# Redesigning a minibinder for a glutaredoxin-like protein

Our target was a glutaredoxin-like protein from Lichtheimia.

Target sequence: MASRAITLTLFSSSTCSLCTTAKDAILKVQKHYPFQLSVVDIHKPECPKEFADKYIFDIPVVHLNDQFLTQHRVKEDKLLDALKKYAATGVVNKIPS

Starting minibinder: SWERIHQILRQFARNGGRGAERVFREILRIVERADDMSADELEIAISQMELALVSLPGLSRIARRLIRRIRRELRRQLRRVLQ

The predicted pose of the binder on its target:
Amino acid sequence: MASRAITLTLFSSSTCSLCTTAKDAILKVQKHYPFQLSVVDIHKPECPKEFADKYIFDIPVVHLNDQFLTQHRVKEDKLLDALKKYAATGVVNKIPS
Amino acid sequence: SWERIHQILRQFARNGGRGAERVFREILRIVERADDMSADELEIAISQMELALVSLPGLSRIARRLIRRIRRELRRQLRRVLQ
Repeated sequence: MASRAITLTLFSSSTCSLCTTAKDAILKVQKHYPFQLSVVDIHKPECPKEFADKYIFDIPVVHLNDQFLTQHRVKEDKLLDALKKYAATGVVNKIPS
Repeated sequence: SWERIHQILRQFARNGGRGAERVFREILRIVERADDMSADELEIAISQMELALVSLPGLSRIARRLIRRIRRELRRQLRRVLQ
């Protein structure tokens, strides 16, 4: 079987303090587990309007391969567990906040 | 204090239009739970008030003042929980 490629998308804003903390947690996990990280500012035009409108009140929001994973906080241990489960099963297990 | 805020928020949730209505309903849920929130939940709620103030440019002055008051009350509650 081909290995599953993983991209995490962090929906964020430059003025969002929780977003900075979440990004730092994701980067720490990335040191130990391979994936690509895409950071999207919901206030910039390259963010699809659907997500800008949907997540305006909920950032930071993390998608795993275009599926919702978690919001508000990123816990390093929970993120790592979800990544391992996705690699093994192809299923995204949403992380409670 | 919270009771008057509830009344005003229900009015804004009904009359606020598409994007604002959802946000005001979420703010109402926060206010309803505020006395029972943990410190972590309160920090998230405070961040949500800050996001509403930055991200919703069409808010009236009255709505902005209300959100700032809610943020202030959530900060007071957070201090109480942390003591």

Every structure and binding outcome here was computed, and none was measured.

## 1. Binder positions 23, 26 and 54

We began with p.Val23Ile, p.Glu26Arg and p.Val54Leu, which together seemed to help predicted binding. On helix 2, positions 23 and 26 stayed against target Phe57, but Arg26 added a salt bridge to target Asp58. On helix 3, the longer Leu54 reached target Thr15, which valine had only grazed. Trading a negative charge for a positive one near an aspartate plausibly helped, though we could not separate the changes. This design became the baseline.

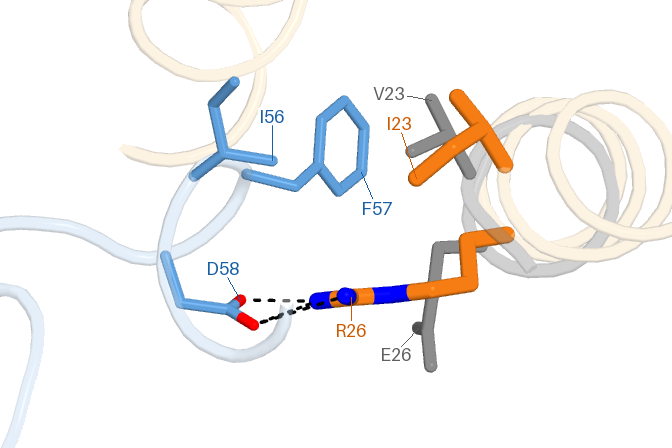
Here are p.Glu26Arg and p.Val23Ile by target Phe57 and Asp58, with old side chains gray, new ones orange and target residues blue. The close-ups each come from a single predicted structure, whose polar contacts are dashed; some don't hold up in repeat predictions, and the text doesn't count them.

## 2. Binder positions 48, 51 and 56

With p.Gln48Asn, p.Leu51Val and p.Leu56Ala, binding was predicted to be far better. Gln48 had hydrogen-bonded to target Asp58 and the backbone of Phe57. In a shifted pose, the shorter Asn48 bonded to the backbone of target Asp58 and Ile59. Position 51 moved from target Phe57 and Ile59 to Cys16, while loop position 56 largely let go of target Ile56. Binder Arg26 traded its salt bridge for contact with target Lys54. Perhaps the smaller side chains let helix 3 settle more snugly. We carried all three into the baseline.

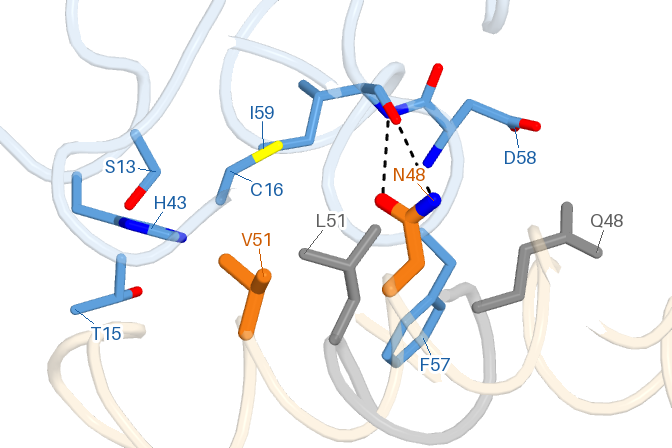
You see p.Gln48Asn and p.Leu51Val with target Cys16, Phe57, Asp58 and Ile59.

## 3. Binder positions 22, 26 and 51

After p.Arg22Gln, p.Arg26Tyr and p.Val51Ser, the binder was expected to bind more loosely. Position 22 lost its salt bridge to target Asp53, and Tyr26 kept target Phe57 but not Lys54. Ser51 exchanged packing against target Cys16 for hydrogen bonds to Ser13 and Thr15. Those bonds apparently did not cover the losses, and the baseline stood.

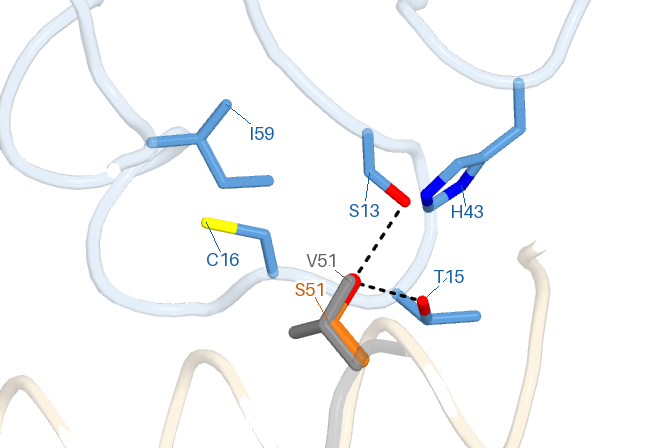
This is p.Val51Ser among target Ser13, Thr15 and Cys16.

## 4. Binder positions 22 and 48

The pair p.Arg22Met and p.Asn48Phe seemed to hurt predicted binding badly. The binder could not be placed reliably, so we had no new contacts to read. Chemically, methionine cannot form the salt bridge to target Asp53, and a phenyl ring cannot replace asparagine's hydrogen bonds. We kept neither change.

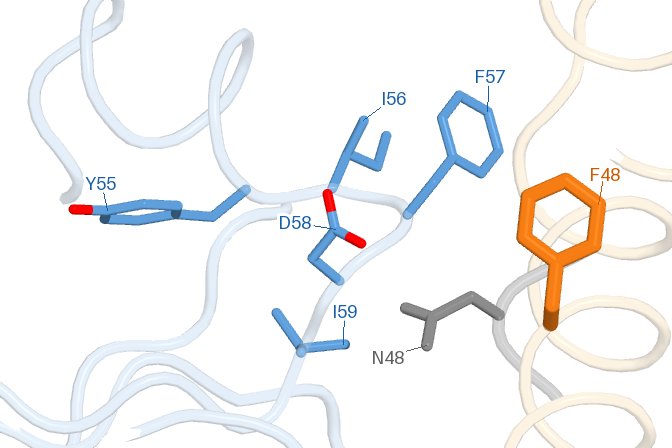
Here is p.Asn48Phe with the target stretch from Tyr55 to Ile59.

## 5. Binder positions 22, 48 and 51

With p.Arg22Tyr, p.Asn48Met and p.Val51His, binding was expected to be far poorer. The pose shifted, and Tyr22 offered no salt bridge to target Asp53. Met48 touched target Phe57 but lacked asparagine's backbone bonds. His51 did bond to the backbone of target Ile59, and lay against Cys16 and Phe57, yet that was apparently too little compensation. We stayed with the baseline.

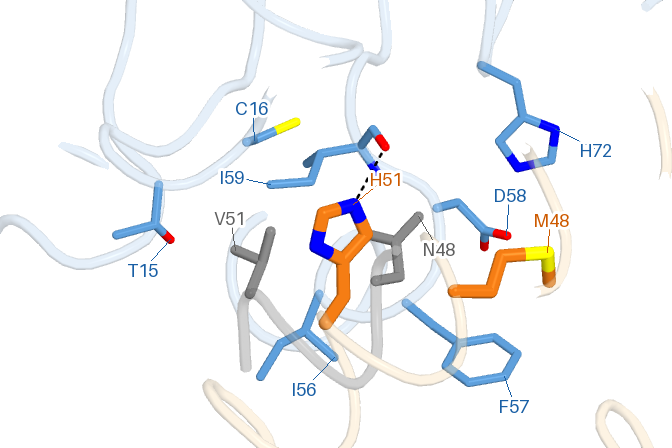
This view shows p.Val51His and p.Asn48Met near target Cys16, Phe57 and Ile59.

## 6. Binder positions 43, 54 and 55

After p.Glu43Met, p.Leu54Ser and p.Ser55Thr, the binder was predicted to bind about as before. Met43 gave up the salt bridge to target Arg73, and Ser54 only brushed target Thr15. Thr55, which retains a hydroxyl, preserved serine's hydrogen bond to target Thr15 and its contact with His43. The lost contacts may have been minor, or offset by new packing elsewhere. The baseline was unchanged.

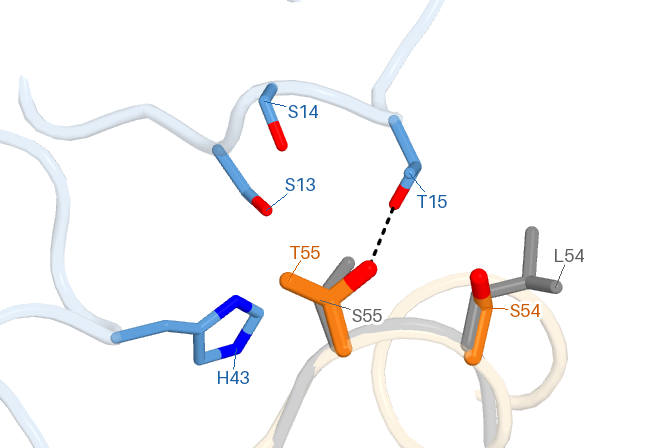
Here are p.Ser55Thr and p.Leu54Ser beside target Thr15 and His43.

## 7. Binder positions 22, 52 and 56

Together, p.Arg22Gln, p.Ala52Pro and p.Ala56Val seemed to hurt modelled binding severely. Gln22 lost target Asp53, and Val56 found no lasting partner. Pro52 kept alanine's contact with target Phe57 and added Ile56. But proline lacks the backbone hydrogen that a helix uses, so it may have strained helix 3. We set this design aside.

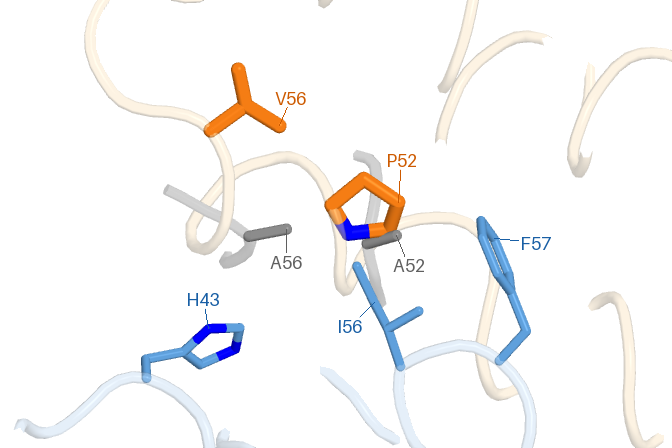
You see p.Ala52Pro and p.Ala56Val with target His43, Ile56 and Phe57.

## 8. Binder positions 44 and 55

Once p.Ile44Leu and p.Ser55Arg were made, predicted binding was far poorer. Leu44 touched target Leu18 and His72 just as isoleucine had, so suspicion fell on Arg55. It lost serine's hydrogen bond to target Thr15 and, while gaining a salt bridge to target Asp53, came near the positive Lys49. The pose shifted, and binder Asn48 swapped its backbone bond from target Asp58 to Phe57. The baseline held.

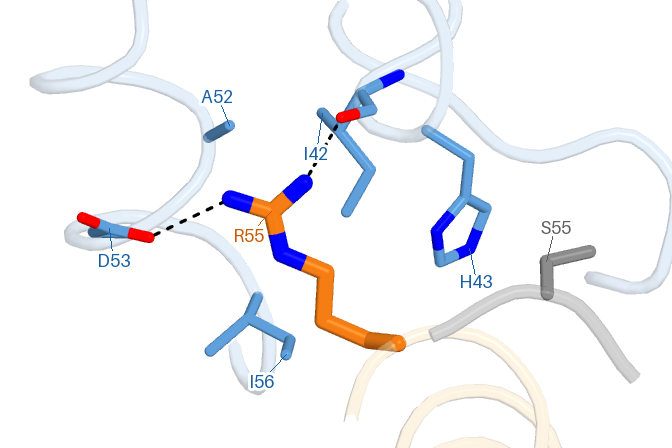
Here is p.Ser55Arg by target His43, Asp53 and Ile56, with the old binder laid onto the new pose.

## 9. Binder positions 30, 43 and 44

After p.Ile30Val, p.Glu43Arg and p.Ile44His, the binder was expected to bind much as before. The shorter Val30 scarcely reached target Phe57, while His44 maintained contact with target Leu18 and His72. Reversing the charge at 43 removed the salt bridge to target Arg73, again suggesting that this pairing was dispensable. We carried nothing forward.

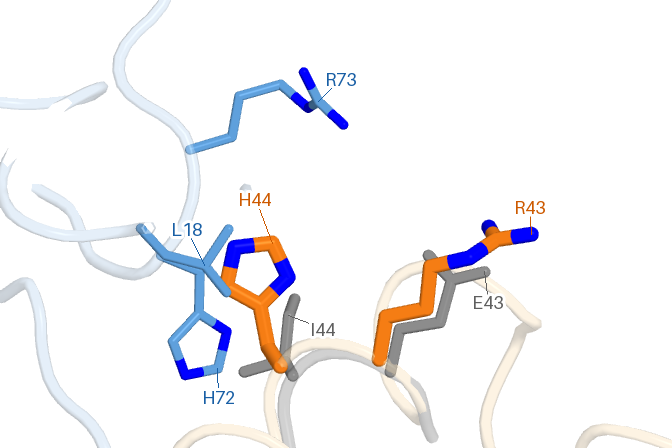
This shows p.Ile44His and p.Glu43Arg with target Leu18, His72 and Arg73.

## 10. Binder positions 43 and 48

The changes p.Glu43Tyr and p.Asn48His seemed to do great harm to predicted binding. No trustworthy pose emerged, so contacts could not explain the result. Since other replacements of Glu43 had been tolerated, the likelier cause was losing Asn48 and its bonds to the target backbone. We retained the baseline.

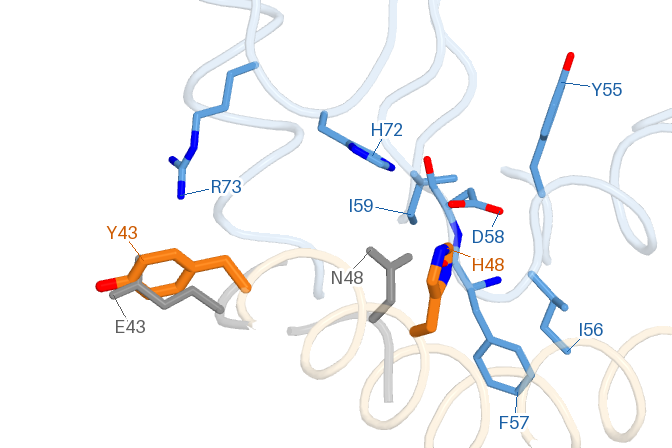
Here p.Glu43Tyr and p.Asn48His are laid onto the earlier design's pose, near target Asp58, Ile59 and Arg73.

## 11. Binder positions 30 and 51

With p.Ile30Thr and p.Val51Phe, binding was predicted to be poorer. Thr30 lost target Phe57. Phe51 spread beyond target Cys16 to Thr15, Leu18 and Ile59, but binder Ser47 and Glu43 lost target Leu18 and Arg73, respectively. The ring may have crowded helix 3, though the polar threonine could also have contributed. Both changes were dropped.

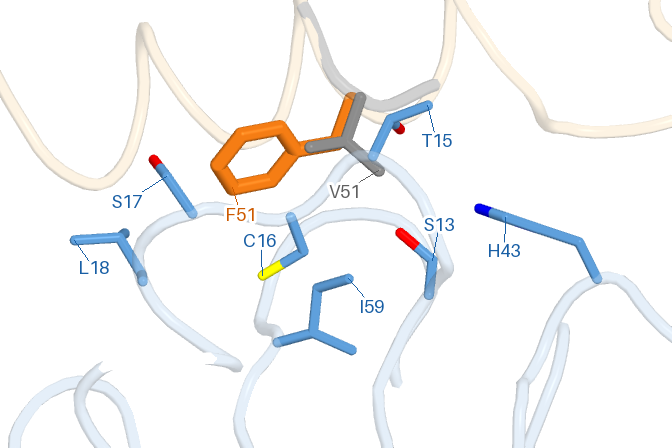
You see p.Val51Phe among target Thr15, Cys16, Leu18 and Ile59.

## 12. Binder positions 26 and 56

After p.Arg26Leu and p.Ala56Thr, modelled binding stayed about where it was. Leu26 let go of target Lys54 but still covered Phe57. Thr56 hydrogen-bonded to target His43, which alanine had hardly reached. So a positive charge at 26 did not appear essential, at least alongside that new bond. The baseline remained.

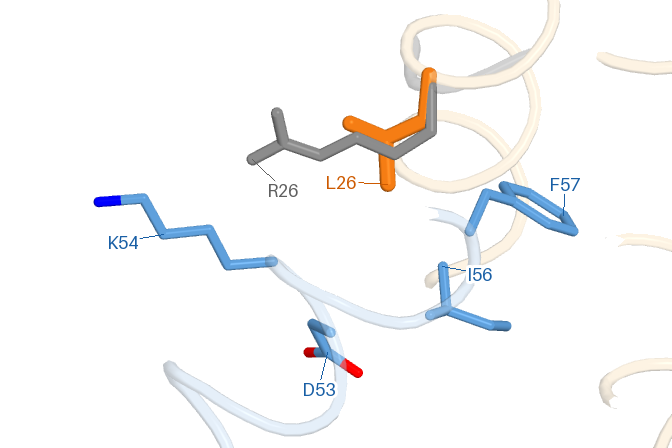
This is p.Arg26Leu beside target Lys54 and Phe57.

## 13. Binder positions 23, 27 and 52

The combination of p.Ile23Tyr, p.Ile27Arg and p.Ala52Arg seemed to hurt predicted binding greatly. All three original side chains had rested against target Phe57. Tyr23 lost that contact, as did binder Ile67 on helix 4. Both arginines still touched the ring, but their bulk and charge probably suited this nonpolar cluster poorly. We kept none of them.

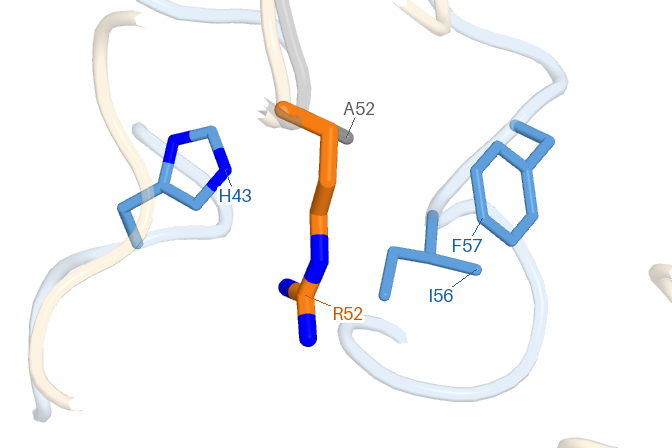
Here is p.Ala52Arg with target His43, Ile56 and Phe57.

## 14. Binder positions 43 and 44

With p.Glu43Gln and p.Ile44Trp, binding was expected to be comparable. Gln43 lost the salt bridge to target Arg73. Trp44 kept target Leu18 and His72, reached Asp58 and Gln71, and bonded to the backbone of Ile59. There was evidently room for a large ring, but the design gained nothing overall, and the baseline stayed.

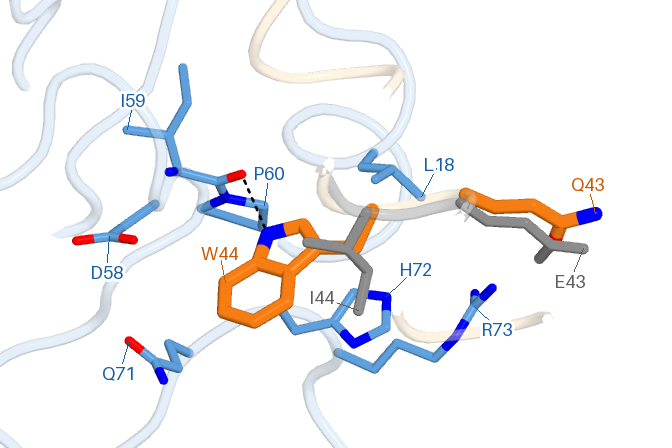
This view shows p.Ile44Trp and p.Glu43Gln with target Leu18, Ile59, His72 and Arg73.

## 15. Binder positions 23, 44 and 51

After p.Ile23Val, p.Ile44Val and p.Val51Ile, the binder was predicted to hold on about as before. Val23 still met target Phe57, and Val44 still met target Leu18 and His72. Ile51 added target Ile59 to Cys16, while binder Ser47 and Leu54 lost their packing. These swaps among branched nonpolar residues seemed tolerated, but we did not adopt them.

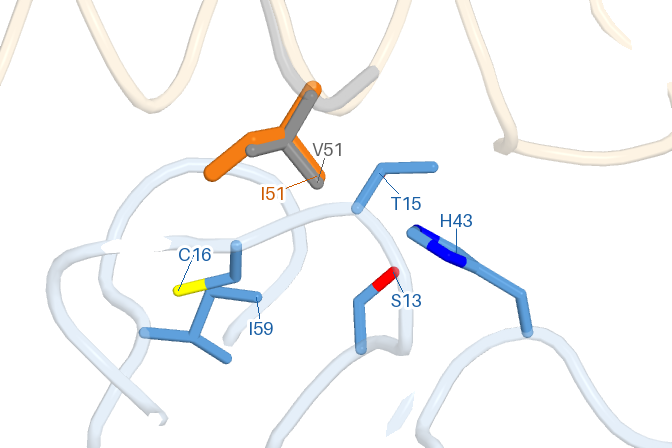
You see p.Val51Ile near target Cys16 and Ile59.

## 16. Binder positions 22 and 51

Making p.Arg22Met and p.Val51Lys seemed to hurt computed binding sharply. Met22 lay against target Asp53 and Lys54 without a salt bridge. Lys51 left target Cys16 for Thr15, and binder Glu43, Ser47 and Leu54 lost contacts. Removing a paired charge while introducing an unpaired one could explain the fall. We returned to the baseline.

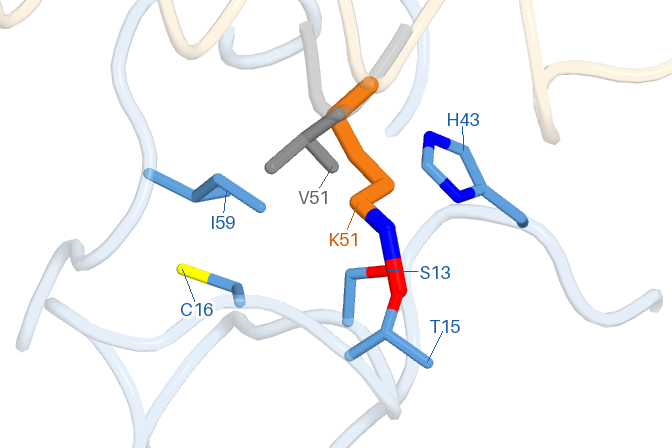
Here is p.Val51Lys beside target Thr15 and Cys16.

## 17. Binder positions 27 and 42

With p.Ile27Leu and p.Leu42Ile, binding was predicted to be better. Position 27 touched target Phe57 before and after, and position 42 had no persistent target contact in either design. The contacts did not explain the gain, although a subtly better fit around the ring or within the binder was possible. Both changes entered the baseline.

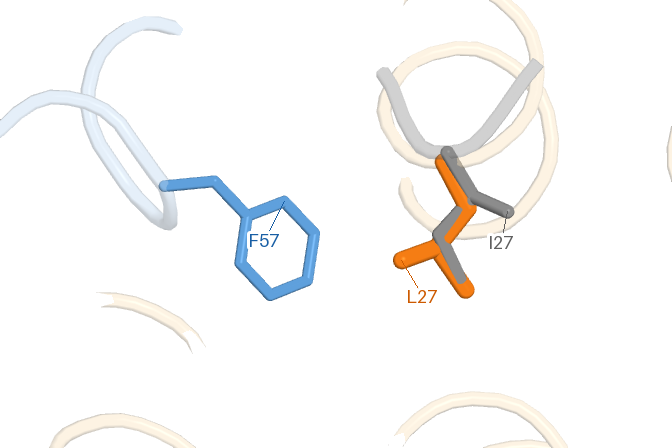
This is p.Ile27Leu next to target Phe57.

## 18. Binder positions 22, 23 and 48

After p.Arg22Ser, p.Ile23Glu and p.Asn48Ser, the binder was expected to bind far more loosely. Ser22 lost target Asp53, and the charged Glu23 lost isoleucine's contacts with target Ile56 and Phe57. Ser48, perhaps too short, no longer bonded to the backbone of target Asp58 and Ile59. The pose shifted, and any of these losses could have mattered. We kept the baseline.

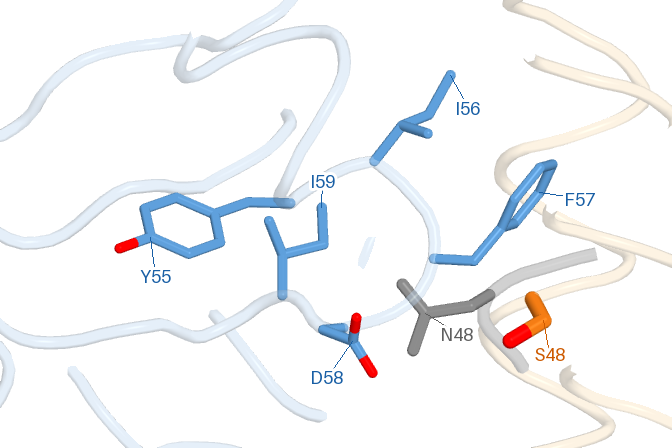
Here is p.Asn48Ser with target Phe57, Asp58 and Ile59.

## The resulting binder and its lessons

The best overall was design 17, with far better predicted binding than the start and a confidently modelled interface. It carried p.Val23Ile, p.Glu26Arg, p.Ile27Leu, p.Leu42Ile, p.Gln48Asn, p.Leu51Val, p.Val54Leu and p.Leu56Ala.

Final sequence: SWERIHQILRQFARNGGRGAERIFRRLLRIVERADDMSADEIEIAISNMEVALLSAPGLSRIARRLIRRIRRELRRQLRRVLQ

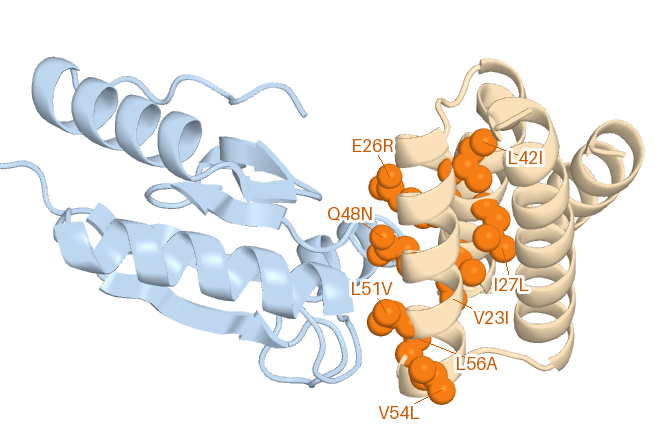
This is the whole final complex, with the target pale blue, the binder pale orange and side chains that differ from the start as orange spheres.

So what did this target want? Changes always came in groups, so each lesson is an inference. The predictions favored a nonpolar cradle for target Phe57, built from binder Ile23, Leu27, Ile30, Met49, Ala52 and Ile67, with arginine or leucine at 26. They favored Asn48, bonded to the backbone of target Asp58 and Ile59, and Arg22, paired with target Asp53. Every design that replaced either fared worse.

They also favored valine or isoleucine at binder position 51, against target Cys16, and a small hydroxyl side chain at 55, facing target Thr15. Binder positions 43 and 44 were more forgiving.

What the predictions suggested avoiding was charge or extra bulk at 23, 27 and 52, proline at 52, polar or aromatic residues at 51, and arginine at 55, even where such changes made new contacts.